The chemical problem at this site is a mixed surface. Part of the target here is helix, and it offers greasy side chains (L13, L16, I17, L20) with polar neighbours (N12, N32). Beside it runs a strand, V24 to V27, whose backbone can hydrogen-bond with a binder as well as offering V24, F26 and V27 as hydrophobic surface. A good binder has to bury the grease while keeping the polar groups and the strand's backbone satisfied.

The target is a sugar phosphate isomerase/epimerase family protein from Saccharolobus, possibly one domain of it: METHDSLAKKDNLIKLINRLGENVGFVYDPVNIIFAGNSHEEVYPLISKRILQVHVKDFINRDNKREFVEPGKGIVPLEKIIGDLKNDNYGYYISVEW

The binder is a nanobody, numbered here sequentially along the chain rather than by an antibody scheme: QVQLQESGGGLVQAGGSLRLSCAASRSIDNAKALNWYRQPPGMQRELVATIRRNGDITYADSVKGRFTISRDRARNTVYLQMNSLKPEDTGVYYCNALIFVEEFGLNIQYWGQGTQVTVSS

Co-folded model of the target and the binder:
């Protein structure tokens, strides 16, 4: 369980995003967010206006290992993520991998 | 933060050559990919060439054999050598660096402002 390091990490993320210039976009990969110990809910609101690509993968935790699975069969909150993109009128690329 | 600046564009006759440069304000050695994109008049921006961190290089079919992407790590610079230019190569050429920030799991695309290439018939 992280306490002080988690709060400092979130503050550092906000500072990073606030320092980025105009000519910056994001490739949003929710799996990478989760693997880094963050969540869609923490990261997406900070970057949503500047996402230029979305990568869709899914995984499960099995025997202390991460195992990629068919999208929709894992723990990535894909319905929430796609819903948020629709609500924000996201019109760029989405790539699905399995 | 990385800033990218393209140079080397201009007006050239069909069959000619140009070399584009993209200078980075800091080291881009850790970039997952270094890319050239172009935007032809009235069209969407399209990928032209990629050099990945592992050294793999890919090109759009329309430029294979004519264009060469390369980098100079000491100068933090990416190049696009464009030979046998055609009028359809006309457009604004953009440098792009894809940088992964492992702490946050973020893939950040840094874009240059672009340099105009015009190929006359």
């Amino acid at each position: 369980m992280e306490t002080h390091d988690s709060l400092a990490k979130k503050d550092n993320l906000i500072k990073l995003i606030n320092r980025l210039g105009e000519n910056v976009g994001f490739v949003y990969d929710p799996v990478n967010i989760i693997f880094a110990g963050n969540s869609h809910e923490e990261v997406y609101p900070l970057i949503s206006k500047r996402i230029l690509q979305v990568h869709v993968k899914d995984f499960i935790n099995r025997d202390n290992k991460r195992e990629f699975v068919e999208p929709g069969k894992g723990i990535v909150p894909l319905e929430k993520i796609i819903g948020d993109l629709k609500n924000d009128n996201y019109g760029y690329y989405i790539s699905v991998e399995w | 933060q990385v800033q990218l600046q393209e140079s080397g564009g201009g007006l050239v006759q069909a069959g000619g050559s140009l070399r584009l440069s993209c200078a980075a304000s800091r080291s881009i050695d850790n970039a997952k990919a270094l890319n050239w994109y172009r935007q032809p008049p009235g069209m969407q921006r399209e990928l032209v060439a990629t050099i990945r961190r592992n050294g793999d290089i890919t090109y759009a079919d329309s430029v294979k054999g004519r264009f060469t992407i390369s980098r100079d790590r000491a100068r933090n610079t990416v190049y696009l050598q464009m030979n046998s230019l055609k009028p359809e190569d006309t457009g604004v050429y953009y440098c792009n660096a894809l940088i992964f920030v492992e702490e946050f799991g973020l893939n950040i695309q840094y874009w240059g402002q672009g340099t105009q290439v015009t190929v006359s018939s």

Everything below is computed, not measured: the structures are models, and each change in binding is a structure prediction model's rating of that variant's interface.

In the starting model, CDR3 does most of the work. Binder N107 and Q109 pair backbone to backbone with target V27 and G25, F104 spreads over K9, N12, L13 and L16, and L106 and I108 reach F26. The framework residue W111 adds a backbone pairing with N23. This design is the first reference, and each trial is compared with the best design so far.

## Trial 1: G105Y

It is the G105Y variant whose binding is assessed here, and that binding is predicted to be far weaker than the reference's. G105 sits in CDR3, only grazing target D29, N32, I33 and A36. With tyrosine there, the model no longer settles on a pose it trusts, so there are no new contacts to read. A likely reason is that a large aromatic side chain fits poorly where glycine has none. The starting design remains the reference.

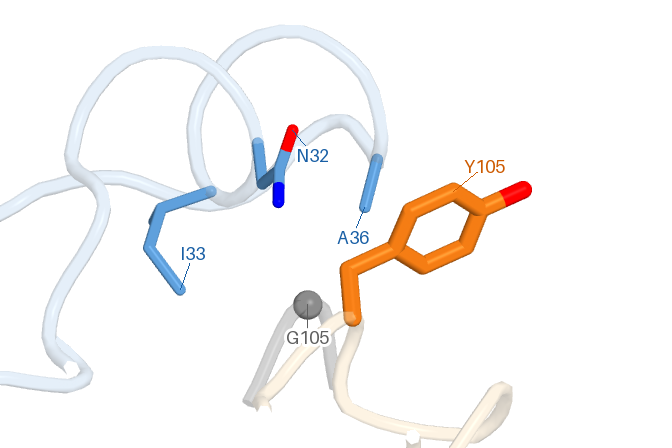
Close-up of G105Y, with the old side chain in gray, the new one in orange, and target residues N32, I33 and A36 in blue. Dashes in these pictures mark polar contacts in a single prediction; the text follows the consensus of the predictions, so the two can differ.

## Trial 2: F104M

What F104M does to predicted binding, relative to the reference, is reduce it sharply. In CDR3, F104 covers target K9, N12, L13 and L16. M104 keeps only N12 and L13, although its backbone gains a hydrogen bond to N38. Nearby, E103 loses its backbone hydrogen bond to K9. Methionine is not aromatic, and the smaller area it covers on the helix probably contributes to the drop. F104 stays in the reference.

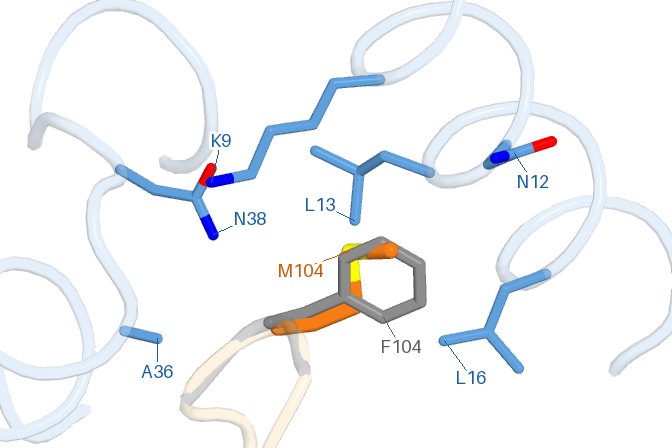
Close-up of F104M, with target residues K9, N12, L13, L16, A36 and N38 drawn.

## Trial 3: N107Q, Q109H

With N107Q and Q109H together, predicted binding improves. Both positions lie on the stretch of CDR3 that pairs with the target strand, and both pairings survive: Q107 with V27, H109 with G25. Q107 still rests against V27, as N107 did, while H109 gives up the contact Q109 made with that valine. Between them, I108 now also reaches V24. These shifts are small and do not clearly explain the gain, nor can it be assigned to either mutation. Both are carried forward in a new reference.

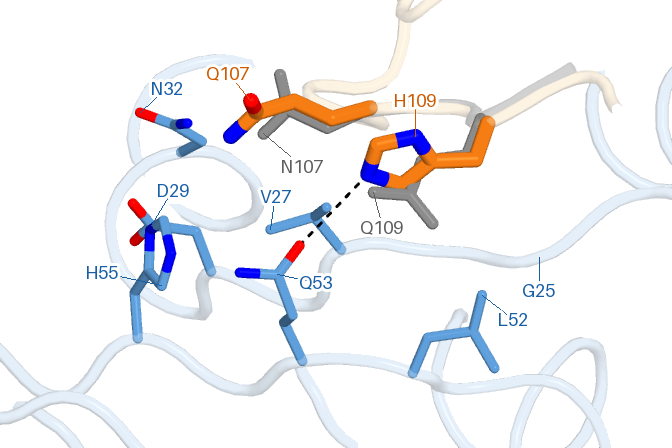
Close-up of N107Q and Q109H, with target residues G25, V27, D29, N32, L52, Q53 and H55 drawn.

## Trial 4: A33E

A33E is likely a wash, with predicted affinity about equal to the reference's. A33 lies in CDR1 and has no steady contact with the target. E33 has none either, even though glutamate is longer and charged. A side chain that meets nothing on the target would be expected to change little, which fits the result. The reference keeps A33.

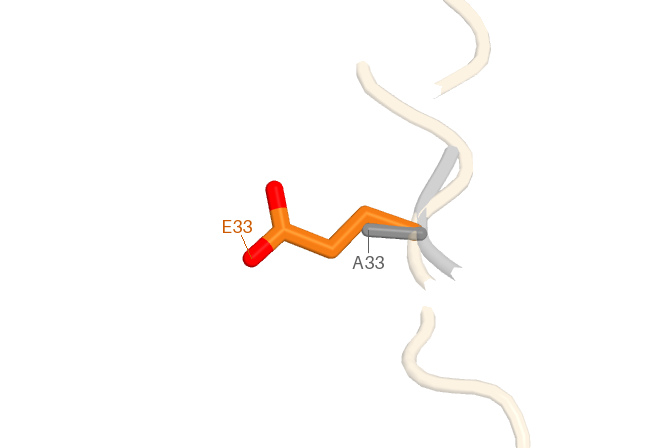
Close-up of A33E, where no target residue is close enough to be drawn.

## Trial 5: F104P, G105R, H109F

Predicted affinity for the combination of F104P, G105R and H109F: improved. All three mutations are in CDR3. P104 still lies against target N12, L13 and L16 but leaves K9, and the backbone hydrogen bond from position 104 to N38 goes. R105 now rests on N32, which G105 only brushed. F109 keeps the backbone pairing with G25 and adds broad contact with G25, F26, V27, L52 and Q53, where H109 had only the pairing.

Elsewhere, L106 exchanges I33 for L13 and L16, and R45 gains a backbone hydrogen bond to Y92. The backbone bonds from E103 to K9 and from W111 to N23 are lost. The larger hydrophobic contact at 109 is a plausible contributor, but the trial does not separate the three mutations. All three enter the reference.

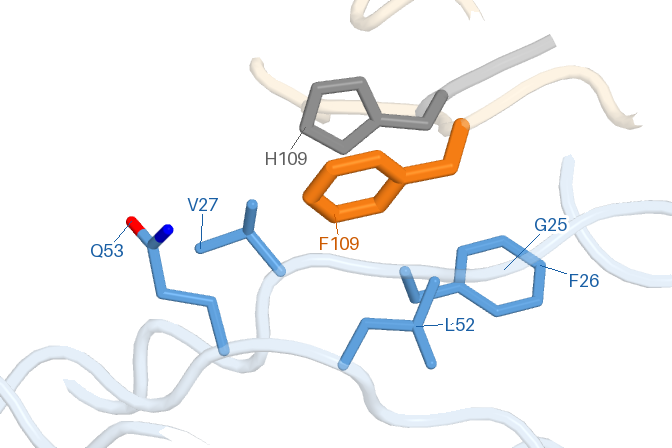
Close-up of H109F, with target residues G25, F26, V27, L52 and Q53 drawn.

## Trial 6: L106F, Q107V

Per the model, L106F with Q107V probably lowers affinity for the target by a wide margin. L106 nestles among target L13, L16 and F26. F106 keeps F26 but trades the two leucines for I17 and V43. V107 preserves both the backbone pairing and the side-chain contact with V27. Q1, V101 and E103 pick up helix contacts, while R45 loses its bond to Y92 and P104 its contact with N12. The larger ring at 106 may disturb a space that leucine fills well, though Q107V could share the blame. Neither mutation is kept.

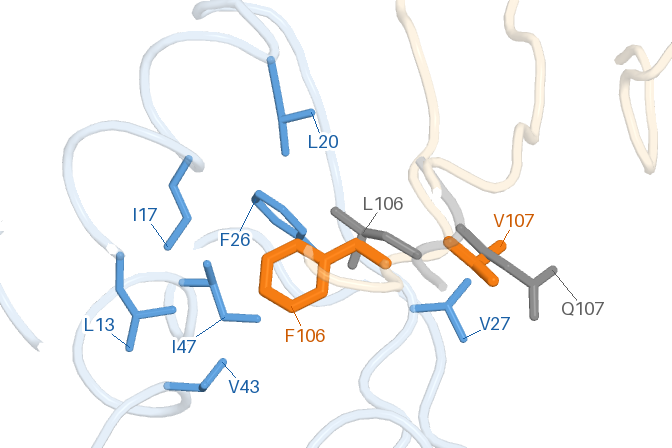
Close-up of L106F and Q107V, with target residues L13, I17, L20, F26, V27, V43 and I47 drawn.

## Trial 7: A33E

It is the A33E variant whose binding is assessed again, now on the reference carrying P104, R105 and F109, and that binding is predicted to be stronger than the reference's. A33 in CDR1 still has no steady target contact, but this time E33 hydrogen-bonds to Q53. Glutamate is polar enough to partner glutamine where alanine cannot, so the new bond probably accounts for some of the gain. The same mutation made no such bond in trial 4, so its value appears to depend on the surrounding CDR3. E33 joins the reference.

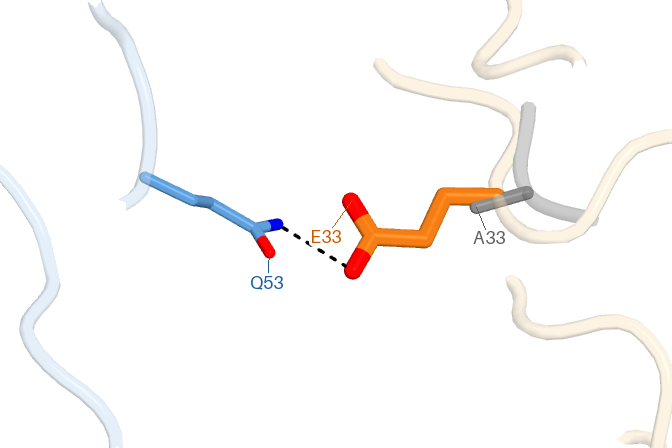
Close-up of A33E on the later reference, with target residue Q53 drawn.

## Trial 8: P104L, L106R

What P104L and L106R do together to predicted binding, relative to the reference, is reduce it severely. L104 keeps L16 and gains L20 but leaves N12 and L13. R106 finds no steady contact, where L106 had L13, L16 and F26. The damage spreads: R105 comes off N32, Q107 loses its backbone pairing with V27, and I108 leaves L20, although W111 regains its pairing with N23. A charged arginine is probably a poor replacement for leucine on so greasy a patch, but P104L changes at the same time. The reference stands.

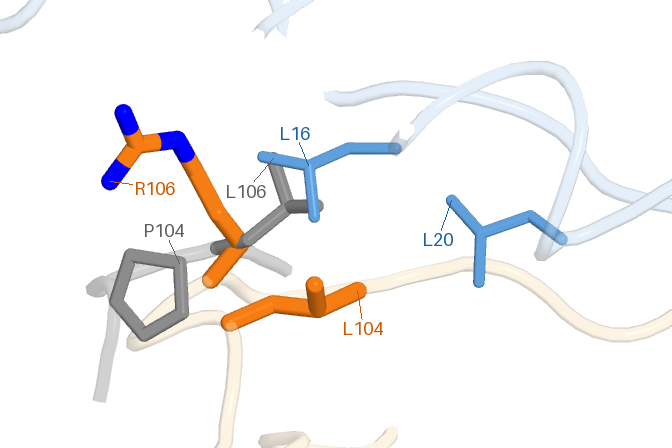
Close-up of P104L and L106R, with the old binder laid onto the new pose and target residues L16 and L20 drawn.

## Trial 9: R105Q, L106S

With R105Q and L106S, predicted binding weakens greatly. Q105 leaves target N32 and settles against H4 instead. S106 only skims L13 and L16 and no longer reaches F26. Serine is small and polar, so it probably leaves hydrophobic surface uncovered that leucine would bury. How much R105Q adds to the loss cannot be told. R105 and L106 both stay.

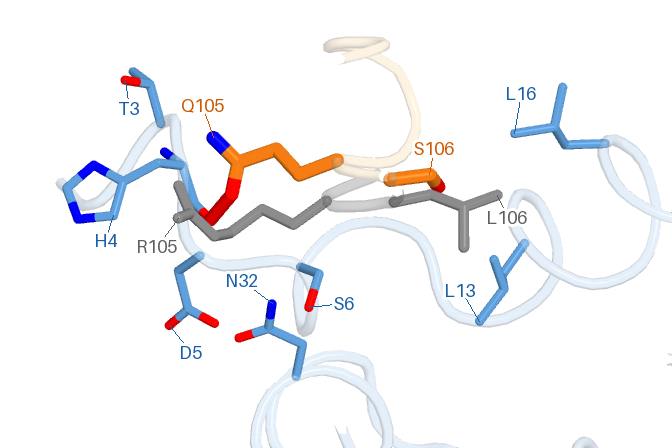
Close-up of R105Q and L106S, with target residues T3, H4, D5, S6, L13, L16 and N32 drawn.

## Trial 10: P104F, R105G

P104F together with R105G is likely a major setback. The pair restores the starting residues at both positions, and their old contacts largely return: F104 covers K9, N12, L13 and L16, with a backbone hydrogen bond to N38, while G105 just skirts N32, I33 and A36. W111 and G112 gain backbone bonds to N23.

The cost appears elsewhere. E33 loses Q53, R45 loses Y92, and L98 comes away from V27. More contact at 104 therefore does not make a better interface overall, perhaps because the bulkier phenylalanine displaces the rest of the loop. The two changes are not separated, and the reference keeps P104 and R105.

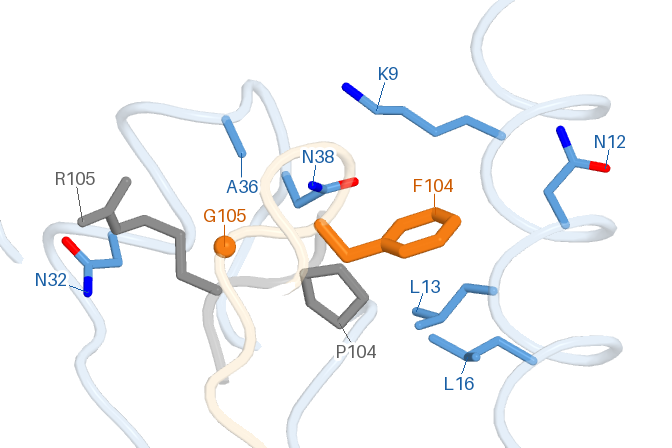
Close-up of P104F and R105G, with the old binder laid onto the new pose and target residues K9, N12, L13, L16, N32, A36 and N38 drawn.

## Trial 11: F109W

Predicted affinity for F109W: badly compromised. This single mutation replaces the CDR3 phenylalanine that touches G25, F26, V27, L52 and Q53 and pairs with the G25 backbone. For W109, the model offers no pose firm enough to interpret. Tryptophan is also aromatic and hydrophobic, so its larger size is the likelier problem. F109 remains.

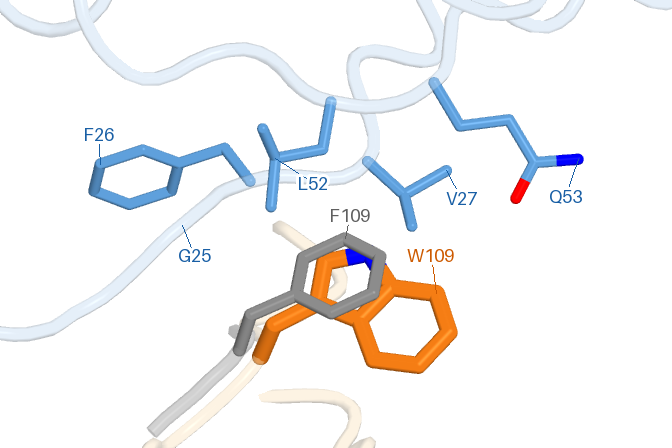
Close-up of F109W, with target residues G25, F26, V27, L52 and Q53 drawn.

## Trial 12: R105K, L106Y, Y110E

Per the model, the combination of R105K, L106Y and Y110E probably lowers affinity for the target, by a clear but not extreme amount. K105 keeps the positive charge yet has no steady contact with N32. Y106 holds L13, gains V27 and I33, and hydrogen-bonds through its side chain to the backbone of V27 and D29, but gives up L16 and F26. E110 sits only at the fringe of V24, where Y110 makes firm contact. A charged glutamate is poorly matched to a valine, which may contribute, but three changes together leave the cause open. None is adopted.

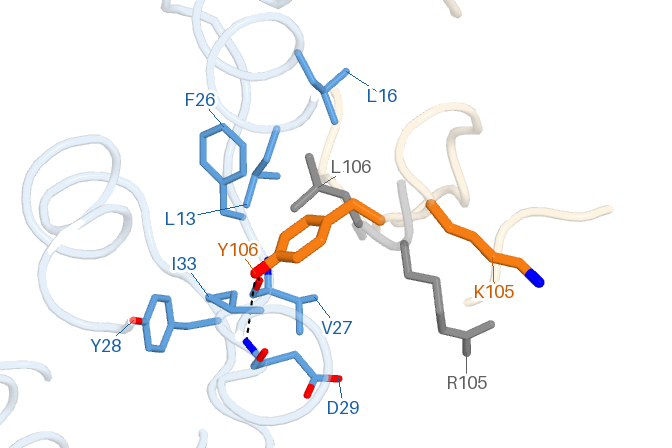
Close-up of R105K and L106Y, with target residues L13, L16, F26, V27, Y28, D29 and I33 drawn.

## Trial 13: R105K, F109L

It is the R105K, F109L variant whose binding is assessed here, and that binding is predicted to be far weaker than the reference's. The reference has R105 against N32 and F109 across G25, F26, V27, L52 and Q53. The model gives no dependable placement for either replacement. Leucine is hydrophobic but smaller than phenylalanine and not aromatic, so it may fill the space at 109 less well; R105K may also matter. Both original residues are retained.

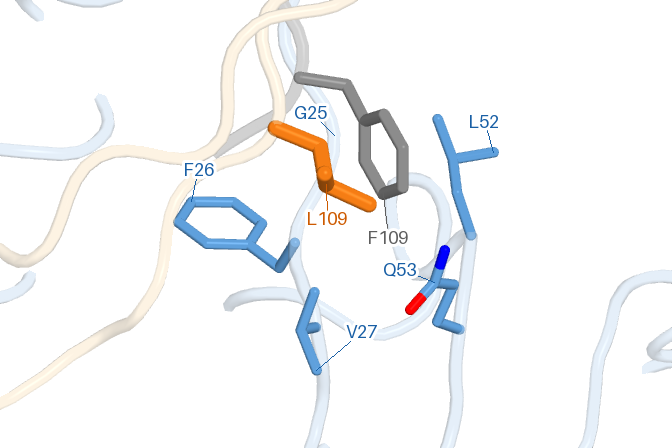
Close-up of F109L, with target residues G25, F26, V27, L52 and Q53 drawn.

## Trial 14: N96T

What N96T does to predicted binding, relative to the reference, is cut it drastically. N96 is at the beginning of CDR3 and makes only marginal contact with target L52. No trustworthy pose emerges for T96. So slight a contact does not explain so large an effect, and the cause stays open. N96 is kept.

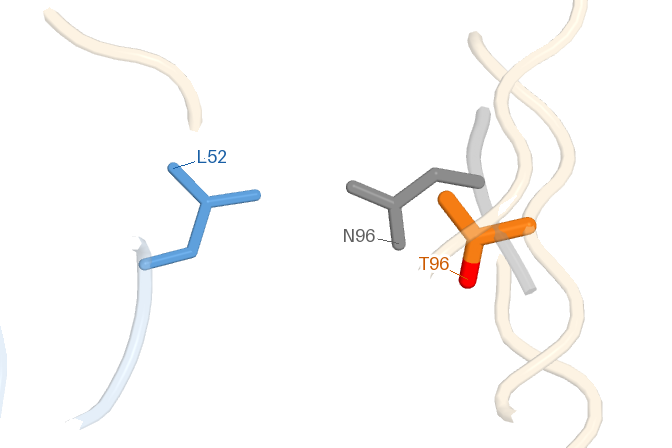
Close-up of N96T, with target residue L52 drawn.

## Trial 15: L98V, R105K, I108V

With L98V, R105K and I108V, predicted binding weakens dramatically. In the reference, L98 touches V27, R105 touches N32, and I108 lies among L20, V24 and F26. The variant's pose is too uncertain to show what replaces these contacts. Valine is smaller than leucine or isoleucine, so some hydrophobic cover may be lost, but no single mutation can be held responsible. The reference is unchanged.

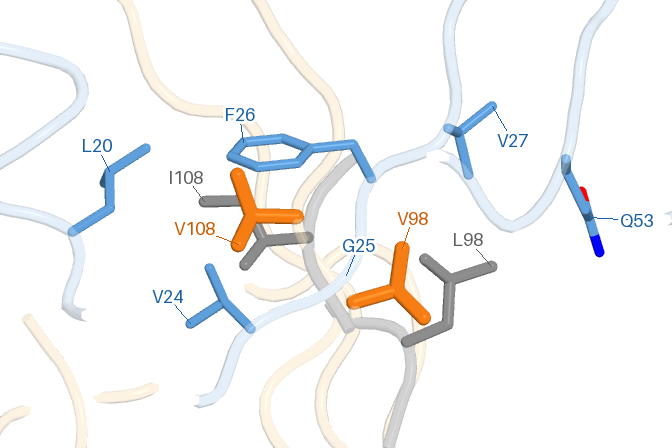
Close-up of L98V and I108V, with target residues L20, V24, G25, F26, V27 and Q53 drawn.

## Trial 16: E33D, L106F, F109P

The trio E33D, L106F and F109P is likely a serious setback. It alters the E33 hydrogen bond to Q53, the L106 contacts with L13, L16 and F26, and the wide F109 contact around G25 and L52, all at once. The model cannot place the new side chains reliably. Proline is smaller than phenylalanine and lacks its aromatic ring, which probably hurts at 109, but the other two mutations are confounded with it. All three reference residues stay.

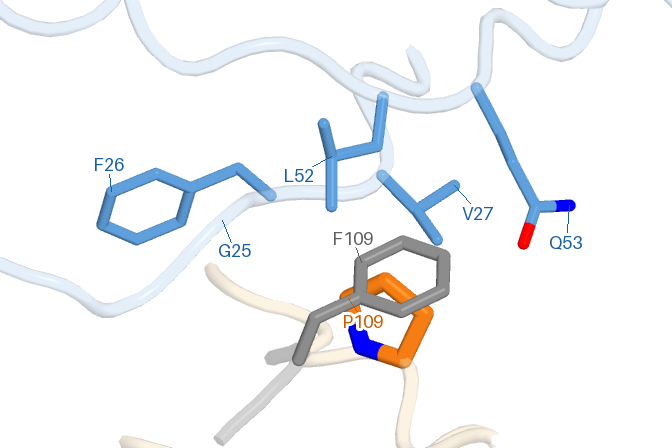
Close-up of F109P, with target residues G25, F26, V27, L52 and Q53 drawn.

## Trial 17: E33N, N96M, L106W

Predicted affinity for E33N, N96M and L106W combined: heavily compromised. E33 bonds to Q53, N96 makes a marginal contact with L52, and L106 fills the space by L13, L16 and F26. With all three replaced, the modelled pose is not reliable enough to read. Tryptophan is much larger than leucine and may not fit at 106, though the trial cannot isolate that effect. Nothing is carried forward.

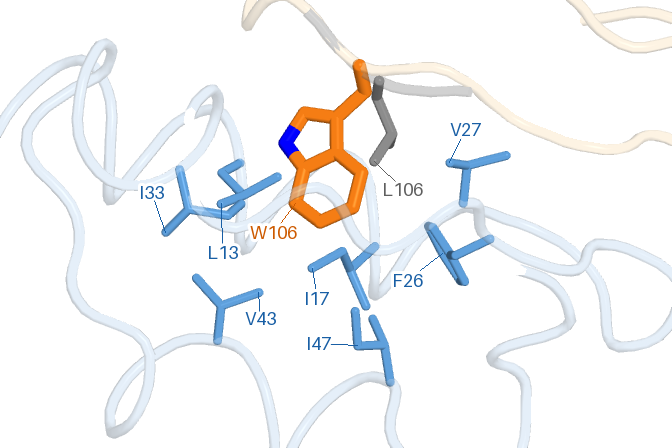
Close-up of L106W, with target residues L13, I17, F26, V27, I33, V43 and I47 drawn.

## Trial 18: E33D, F109I, Y110S

Per the model, E33D, F109I and Y110S together probably lower affinity for the target very substantially. The residues replaced supply the bond to Q53, the broad contact around G25, F26, V27, L52 and Q53, and a contact with V24. The replacements have no reliably modelled positions. Isoleucine and serine are each smaller than the aromatic residue they replace, so lost coverage is a reasonable inference, without a verdict on any one mutation. The reference holds.

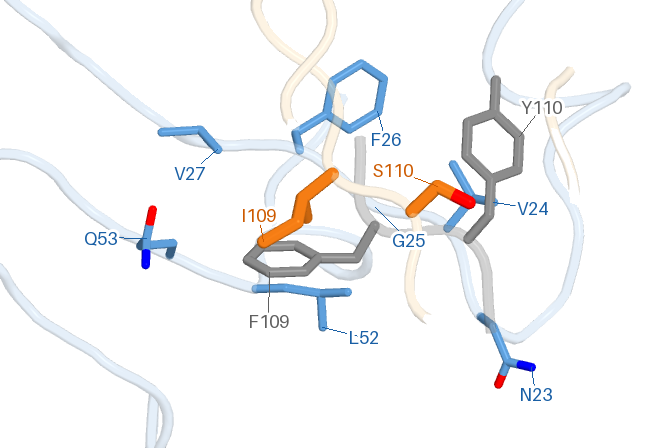
Close-up of F109I and Y110S, with target residues N23, V24, G25, F26, V27, L52 and Q53 drawn.

## Trial 19: F109R

It is the F109R variant whose binding is assessed here, and that binding is predicted to be far weaker than the reference's. The mutation stands alone, replacing the phenylalanine that lies against G25, F26, V27, L52 and Q53. R109 has no pose the model supports with confidence. Putting a positive charge where the reference has a hydrophobic ring is probably unfavourable beside F26, V27 and L52. F109 stays.

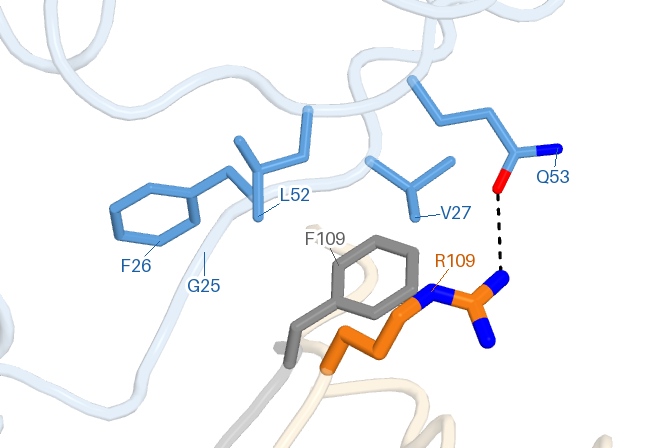
Close-up of F109R, with target residues G25, F26, V27, L52 and Q53 drawn.

## The best design

The best design overall is the reference set in trial 7. It differs from the start by A33E, F104P, G105R, N107Q and Q109F, the last reached by way of histidine. Its binding is predicted to be far stronger than the starting design's, and its modelled interface is confident. Whether it binds in reality is unknown.

The final binder sequence: QVQLQESGGGLVQAGGSLRLSCAASRSIDNAKELNWYRQPPGMQRELVATIRRNGDITYADSVKGRFTISRDRARNTVYLQMNSLKPEDTGVYYCNALIFVEEPRLQIFYWGQGTQVTVSS

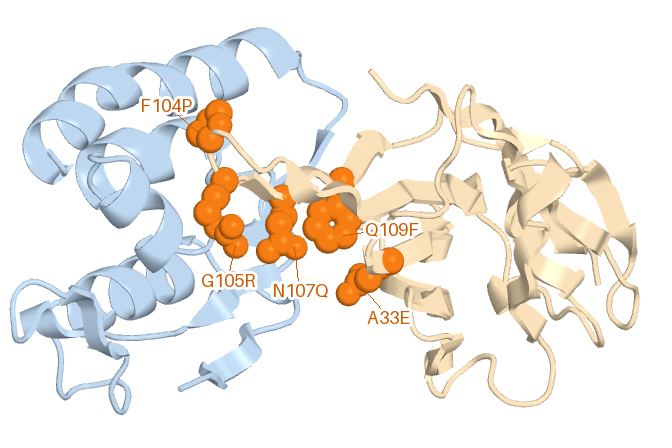
The whole final complex, with the target in pale blue, the binder in pale orange, and the side chains that differ from the start as orange spheres.

## What this target wants from a binder

The predictions favor a CDR3 that pairs with the target strand through its backbone, at 107 with V27 and at 109 with G25, while its side chains cover the grease on either side.

Position 109 has the clearest preference: phenylalanine, against G25, F26, V27, L52 and Q53. Tryptophan and arginine each fail there alone, and leucine, isoleucine and proline fail in combinations. The predictions therefore favor avoiding both charge and a larger ring, and probably smaller side chains too.

Position 106 seems to want leucine, between L13, L16 and F26. Phenylalanine, tyrosine, tryptophan, serine and arginine all accompany losses, but never as lone changes, so this preference is strong in pattern and unproven in isolation. At 104, compact proline against N12, L13 and L16 belongs to the best design, and leucine or phenylalanine there comes with losses, again alongside other mutations. Arginine at 105, resting on N32, is favored in the same qualified way over lysine, glutamine and glycine.

At 33, glutamate helps once it can bond to Q53, which depends on the rest of the loop; aspartate and asparagine appear only in losing combinations. L98, I108 and Y110 supply further hydrophobic contact with V27, L20, V24 and F26, and are best left alone until tested singly. So is N96, whose sensitivity the contacts do not explain.